Mutating a nanobody against a DUF4332 domain-containing protein

The target, from a DUF4332 domain-containing protein of Gammaproteobacteria, has the sequence MYLFVQSINARTRLDAAEGKNLAHLARECFFNHQPLTLDFVNVGQVSQAFCQALLCPLTNEFGADFLSQWLQLKNLSAEVNGVMRSALGELDDYFAGLERAQAQATDQEIVSLNSLWLIKARELCRDKPLCARYILGITDQDLRQAIGRLSLEDIEHIAQSGWLCFAPRMPNHLFTQLNTKQRNGIDVLLTLSGSE

The starting nanobody has the sequence QVQLVESGGGLVRPGGSLRLSCAASGSIRIFPLMGWYRQAPGKQRELVARIYSGGATYYADSVKGRFTISRDNAKNAVYLQMNSLKPEDTAVYYCNAVLGPKPEDEYWGQGTQVTVSS

Modelled complex:
């Protein structure tokens, strides 16, 4: 279902009563197996009480992971978005879940990269732990042992988490060094070992 | 590669009880929504119960007060406790698991037979 929030109360700042009514509508949509999109176009102001009355009970009832996929918020002005985030600081999991669901629907290549990285990391942690430490930057021995014990099922789960499982280790100056004729494997390894 | 496996079906006398179980394999993620549907011979499949990852539940009117849905997120499993069973409850019971609102995000089990008769 798609609803323009302005159609509820065109001229008044939205308060707790409107938030409660929208939460009831969302429950009805979800129980009827229908997602809900709330469009905030032309909504200039909302109160903190509106945001809490709409989102807090739904998150408690359905869970943040469900809500981030089944309740979409569109066309939030910067002001309305600011009020929602300040009123709902403990609901950062909902907003992070919403961003992950959107990213996951559009970027399966990140899941594949996570899988490949974890498979290689597991291999190095089992067979070549010094390579895992210095090349992949896995400096904690307990973490290397944990990664080495992962099953393929565990790897699939972690790869689909919506988070990148790795970060760039190369500083800008190392990219420059790799693009020159002075490529030395020992110099590259020492640079990665010394870098954050 | 998500597979849902139902168990716990069988033959039971009117007024008896059964507990259905469904375990999901091939998915590491906790399902936001799991549920049970049933289909009697010659009838359309109907919703029995749903449970959301936050714990909210929904029941069809025909089973309300008699059936209880529950889940174990650590095992990625859903259960249906069926009490005060009637002959009208005779059907194939299907497990359902949903990752998202799109049709391709729904998964179905093979079904387990429940028969309520004297």
């Amino acid at each position: 279902m798609y609803l323009f929030v302005q159609s509820i109360n065109a001229r008044t700042r939205l308060d707790a009563a409107e938030g409660k009514n929208l939460a009831h509508l969302a429950r009805e949509c979800f129980f009827n197996h229908q997602p809900l999109t709330l469009d905030f176009v032309n909504v200039g102001q909302v109160s903190q009480a509106f945001c809490q009355a709409l989102l807090c009970p739904l998150t408690n009832e359905f869970g943040a992971d469900f809500l981030s996929q089944w309740l979409q918020l569109k066309n939030l002005s910067a002001e309305v978005n600011g009020v929602m985030r300040s009123a709902l600081g403990e609901l950062d999991d909902y907003f992070a879940g919403l961003e992950r669901a959107q990213a996951q629907a559009t970027d399966q290549e990140i899941v594949s990269l996570n899988s490949l990285w974890l498979i290689k990391a597991r291999e190095l942690c089992r067979d070549k732990p010094l390579c895992a430490r210095y090349i992949l930057g896995i400096t904690d021995q307990d973490l290397r042992q944990a990664i080495g014990r992962l099953s393929l099922e565990d790897i699939e789960h972690i790869a689909q988490s919506g988070w990148l499982c790795f970060a760039p280790r190369m500083p800008n100056h190392l990219f420059t060094q790799l693009n020159t004729k002075q490529r030395n494997g020992i110099d590259v390894l020492l640079t990665l070992s010394g870098s954050e | 590669q998500v597979q849902l496996v139902e168990s716990g079906g069988g033959l039971v006398r009117p007024g008896g009880s059964l507990r259905l179980s469904c375990a999901a394999s091939g998915s590491i993620r906790i399902f936001p929504l799991m549920g049970w549907y049933r289909q009697a011979p010659g009838k359309q499949r109907e919703l029995v119960a749903r449970i959301y990852s936050g714990g909210a539940t929904y029941y069809a009117d025909s089973v309300k007060g008699r059936f209880t849905i529950s889940r174990d997120n650590a095992k990625n499993a859903v259960y249906l406790q069926m009490n005060s069973l009637k002959p009208e409850d005779t059907a194939v019971y299907y497990c359902n698991a949903v990752l998202g609102p799109k049709p391709e995000d729904e998964y179905w089990g093979q079904g387990t037979q429940v028969t309520v008769s004297s």

The site is a largely helical, aromatic patch around target F30, F31, F62, F66 and W70, bordered by H33, P35, E61 and Q69. The nanobody's CDR2 lies against F30, F31, E61 and F62, its CDR1 against F66, and its CDR3 against H33, P35, Q69 and W70. Residues are numbered sequentially along each chain, without an antibody numbering scheme. All structures and binding effects here are model predictions, not experimental findings. Each mutant is built from and compared with the current lead, initially the starting nanobody.

S53Y, in CDR2, is predicted to impair binding severely. The serine hydrogen-bonds to the backbone of target F62, whereas the mutant cannot be placed reliably on the target. A bulky ring may not fit where a small hydroxyl approaches the main chain so closely.

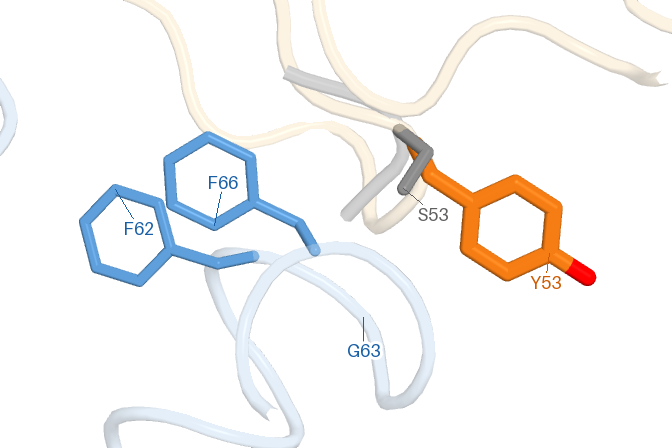
S53Y near target F62, G63 and F66, with the old side chain gray, the new one orange and target residues blue. These views use one predicted model apiece and draw its polar contacts as dashes; the text counts only contacts that most of the models share.

Next to the current lead, the CDR3 mutant P101Y is predicted to bind worse. The proline rests against target P35 and W70, and with tyrosine the binding mode becomes uncertain. Proline's compact ring and restricted backbone may both help seat the loop.

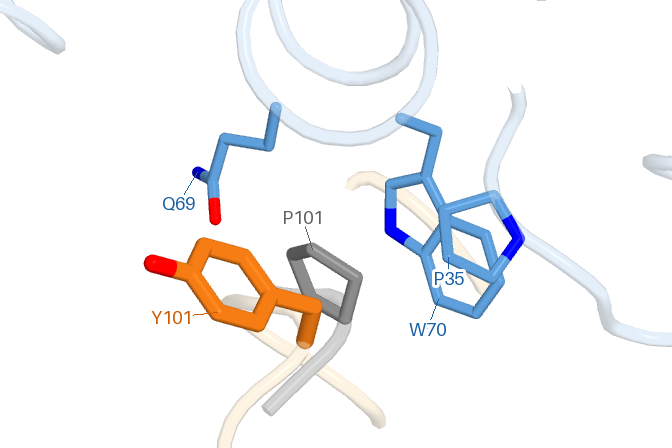
P101Y with target P35, Q69 and W70.

Versus the current lead, the CDR1 mutant R29Y is modelled as about as good a binder. The arginine's hydrogen bond to target Q104 disappears and the tyrosine finds no lasting partner, while nanobody P32 gains contact with target D65. The Q104 bond appears dispensable, but the mutation is not kept.

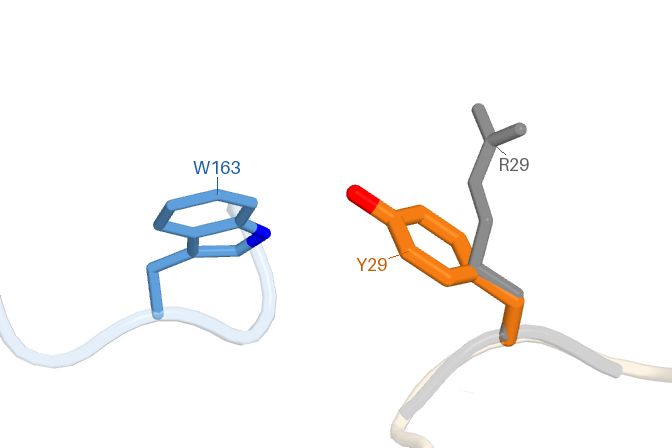
R29Y near target W163, with the old binder superposed on the new pose.

The CDR2 mutant Y52F is expected to be a far worse binder. Y52 nestles among target F31, F62 and F66 and hydrogen-bonds to the backbone of F30. Phenylalanine lacks only the hydroxyl, yet yields no dependable pose, which suggests that this bond anchors the ring within the aromatic cluster.

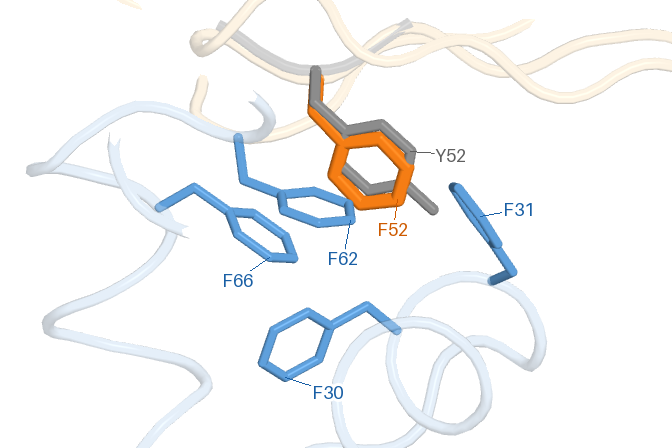
Y52F, superposed on the earlier pose, with target F30, F31, F62 and F66.

Together, Y52Q, A56P and P101L are computed to weaken binding greatly, and the model cannot settle on a complex. They remove the aromatic ring at 52, the proline beside target P35 and W70, and the backbone NH at 56, where alanine bonds to the main chain of target E61 and touches E61 and F62. Their separate effects cannot be distinguished.

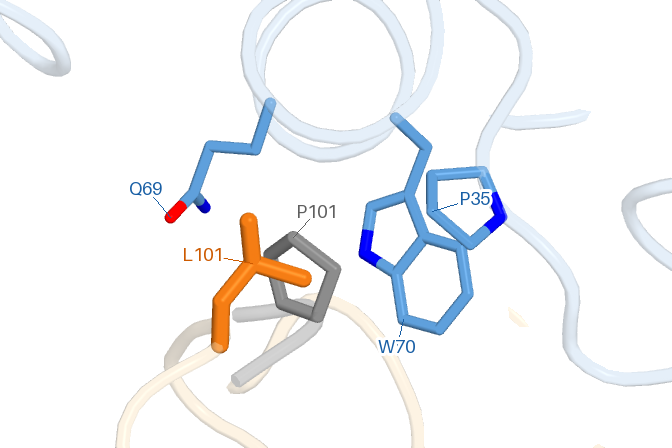
P101L of the triple mutant, superposed on the earlier pose, with target P35, Q69 and W70.

The CDR1 mutant I28D is predicted to bind better and becomes the current lead. Neither residue touches the target consistently. Nanobody P32 gains contact with target D65, but it also does so in R29Y without net benefit, so the contacts leave the improvement unexplained.

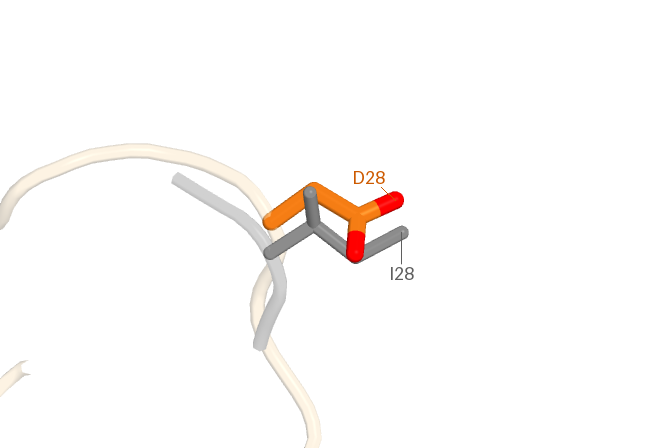
I28D, with the old binder superposed on the new pose and no target residue close enough to draw.

Versus this new lead, Y52G is modelled as a much weaker binder, and its placement is unreliable. Glycine gives up both the bond to target F30 and the ring that fills the space among F31, F62 and F66.

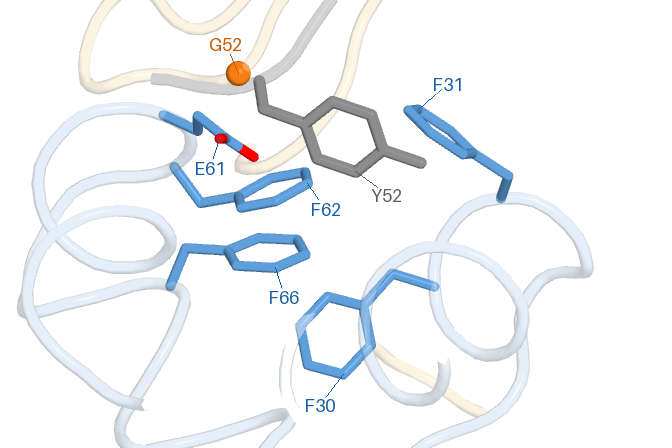
Y52G with target F30, F31, E61, F62 and F66.

Y52F, now made alongside D28, is again expected to be a far worse binder. No trustworthy pose emerges, so the gain from D28 apparently cannot offset losing the hydroxyl and its bond to target F30.

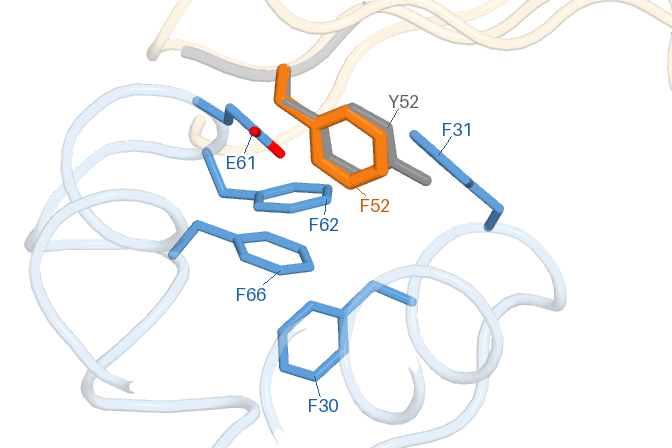
Y52F, superposed on the earlier pose, with target F30, F31, E61, F62 and F66.

R50N, in CDR2, is computed to impair binding. The arginine lies against target H33 and hydrogen-bonds to the backbone of F31. Asparagine instead hydrogen-bonds to H33, as does nanobody Y37, while nanobody P32 loses contact with target D65. The new bonds seem not to replace the reach and contact surface of the longer side chain.

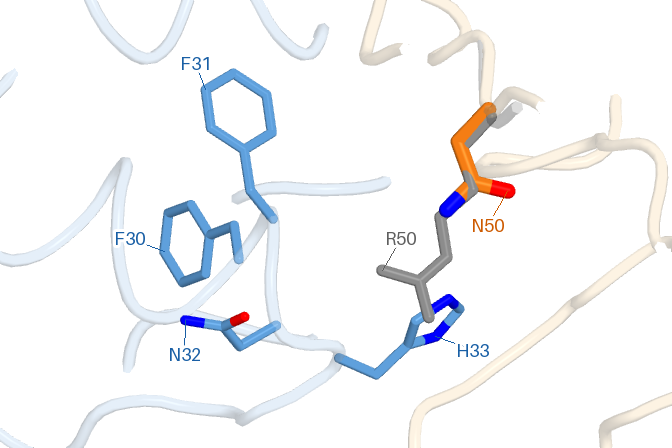
R50N with target F30, F31, N32 and H33.

The mutant combining the reversion D28I with Y52F and A56G is predicted to bind far worse, and its position on the target is unresolved. It loses the beneficial aspartate, the hydroxyl directed at target F30, and the methyl group against E61 and F62. Y52F alone does comparable damage, so little can be concluded about A56G.

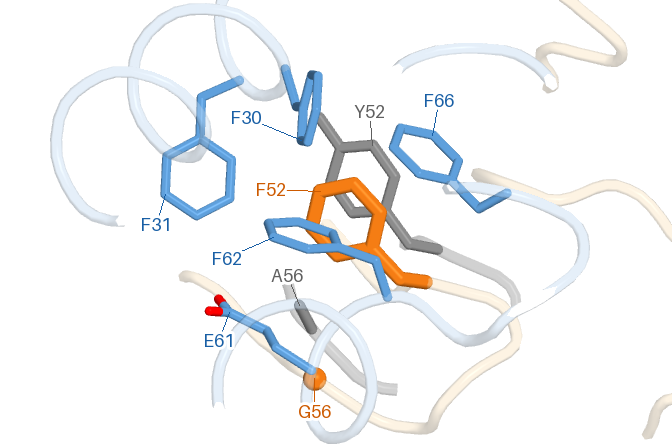
Y52F and A56G with target F30, F31, E61, F62 and F66.

Versus the current lead, P101L on its own is modelled as the weaker binder. The proline here touches target Q69 and W70, while leucine touches P35 and W70. As leucine retains hydrophobic contact and tyrosine also fares worse, proline's shape or rigidity may be what matters.

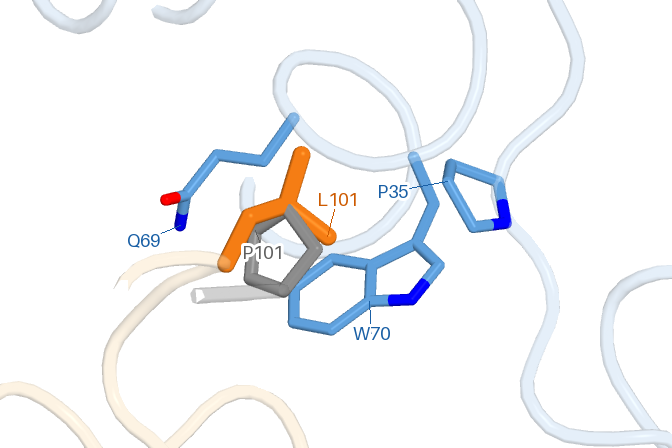
P101L with target P35, Q69 and W70, the old binder superposed on the new pose.

The S53R mutant is expected to be a far worse binder. Arginine forms a salt bridge with target D65 but gives up the serine's hydrogen bond to the F62 backbone. Taken with S53Y, this implies that a small residue bonding to the main chain suits the position better than a large one, even one that finds a charged partner.

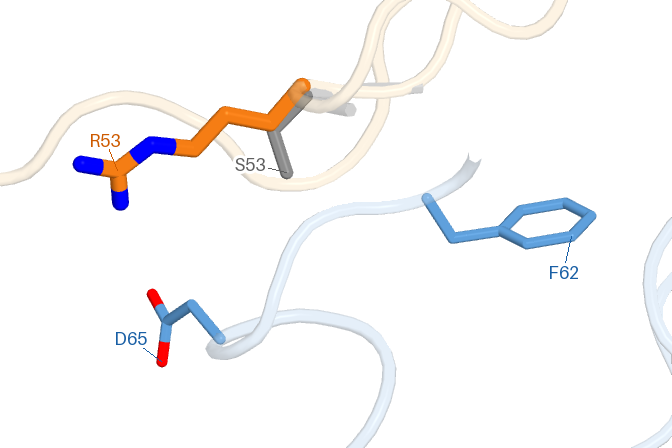
S53R with target F62 and D65, the old binder superposed on the new pose.

G55T, in CDR2, is predicted to improve binding and is carried forward. Glycine makes a main-chain hydrogen bond with target E61, and the threonine backbone bonds with both N60 and E61. Nanobody S53 adds a main-chain bond to target F62, and A56 now also touches F31. Since these gains lie in the backbone and neighbouring residues, threonine may act by settling the turn against the target.

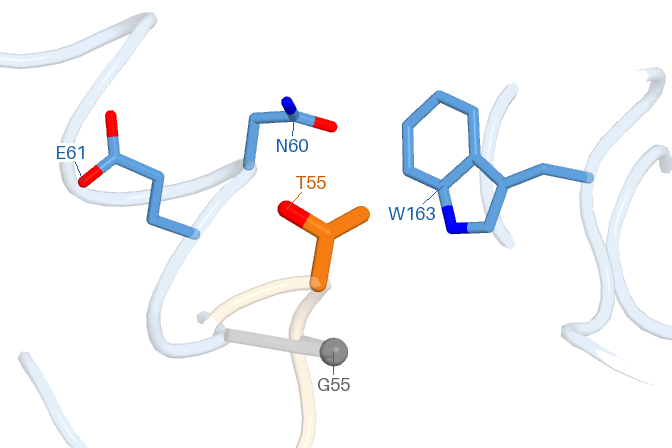
G55T with target N60, E61 and W163, the old binder superposed on the new pose.

Next to the current lead, the CDR1 mutant P32V is predicted to bind about equally well. Both residues rest against target D65 and F66, so either compact nonpolar side chain seems adequate. The proline is retained.

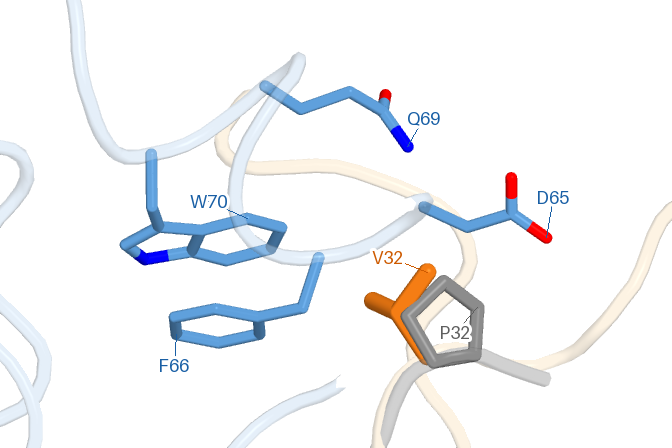
P32V with target D65, F66, Q69 and W70.

The CDR3 mutant combining V98M, L99R and K102R is expected to be a stronger binder than the current lead, and replaces it. V98 only grazes target W70, whereas methionine packs against it, and nanobody L33 joins in. Position 99 trades a backbone hydrogen bond to target Q69 for glancing contact with Q69 and W70, and position 102 has no persistent contact before or after. Nanobody R50 loses its bond to the target F31 backbone. Better burial of W70 is a plausible explanation, but no single mutation can be credited.

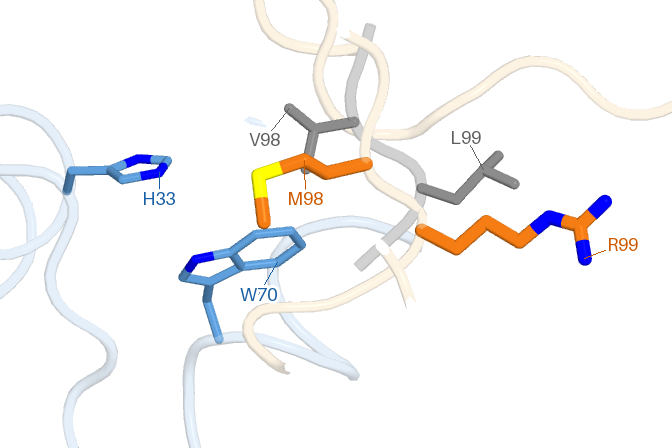
V98M and L99R with target H33 and W70.

This mutant is the best design overall, carrying I28D, G55T, V98M, L99R and K102R. It is predicted to bind far better than the starting nanobody, through a confidently modelled interface in which its R29 forms a salt bridge with target D65 and its R50 both lies against and hydrogen-bonds to H33.

Its sequence is QVQLVESGGGLVRPGGSLRLSCAASGSDRIFPLMGWYRQAPGKQRELVARIYSGTATYYADSVKGRFTISRDNAKNAVYLQMNSLKPEDTAVYYCNAMRGPRPEDEYWGQGTQVTVSS

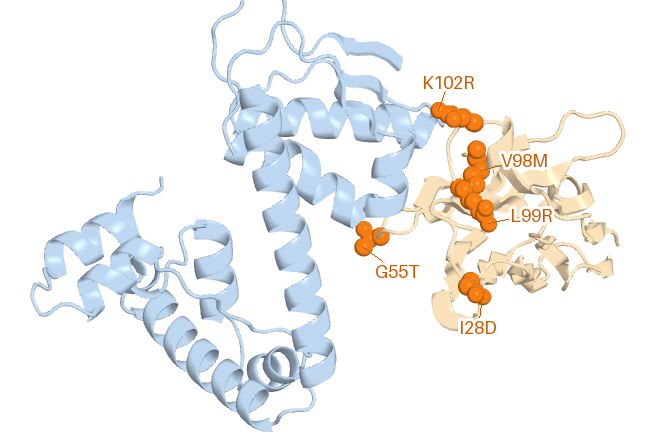
The final complex, with the target pale blue, the nanobody pale orange and the side chains that differ from the start as orange spheres.

The predictions favor a binder whose CDR2 carries the interface: tyrosine at 52 to fill the target's phenylalanine cluster and bond to F30, small polar serine at 53, threonine at 55 in a turn paired with the backbone of target N60 to F62, and a long arginine at 50 against H33. They also favor proline at 101 beside target W70, aspartate at 28 for unclear reasons, and M98, R99 and R102 as a set. Binder positions 29 and 32 tolerate the substitutions tried. The changes to avoid are losing the hydroxyl or ring at 52, adding bulk at 53, shortening R50 to asparagine, and replacing P101 with a larger residue.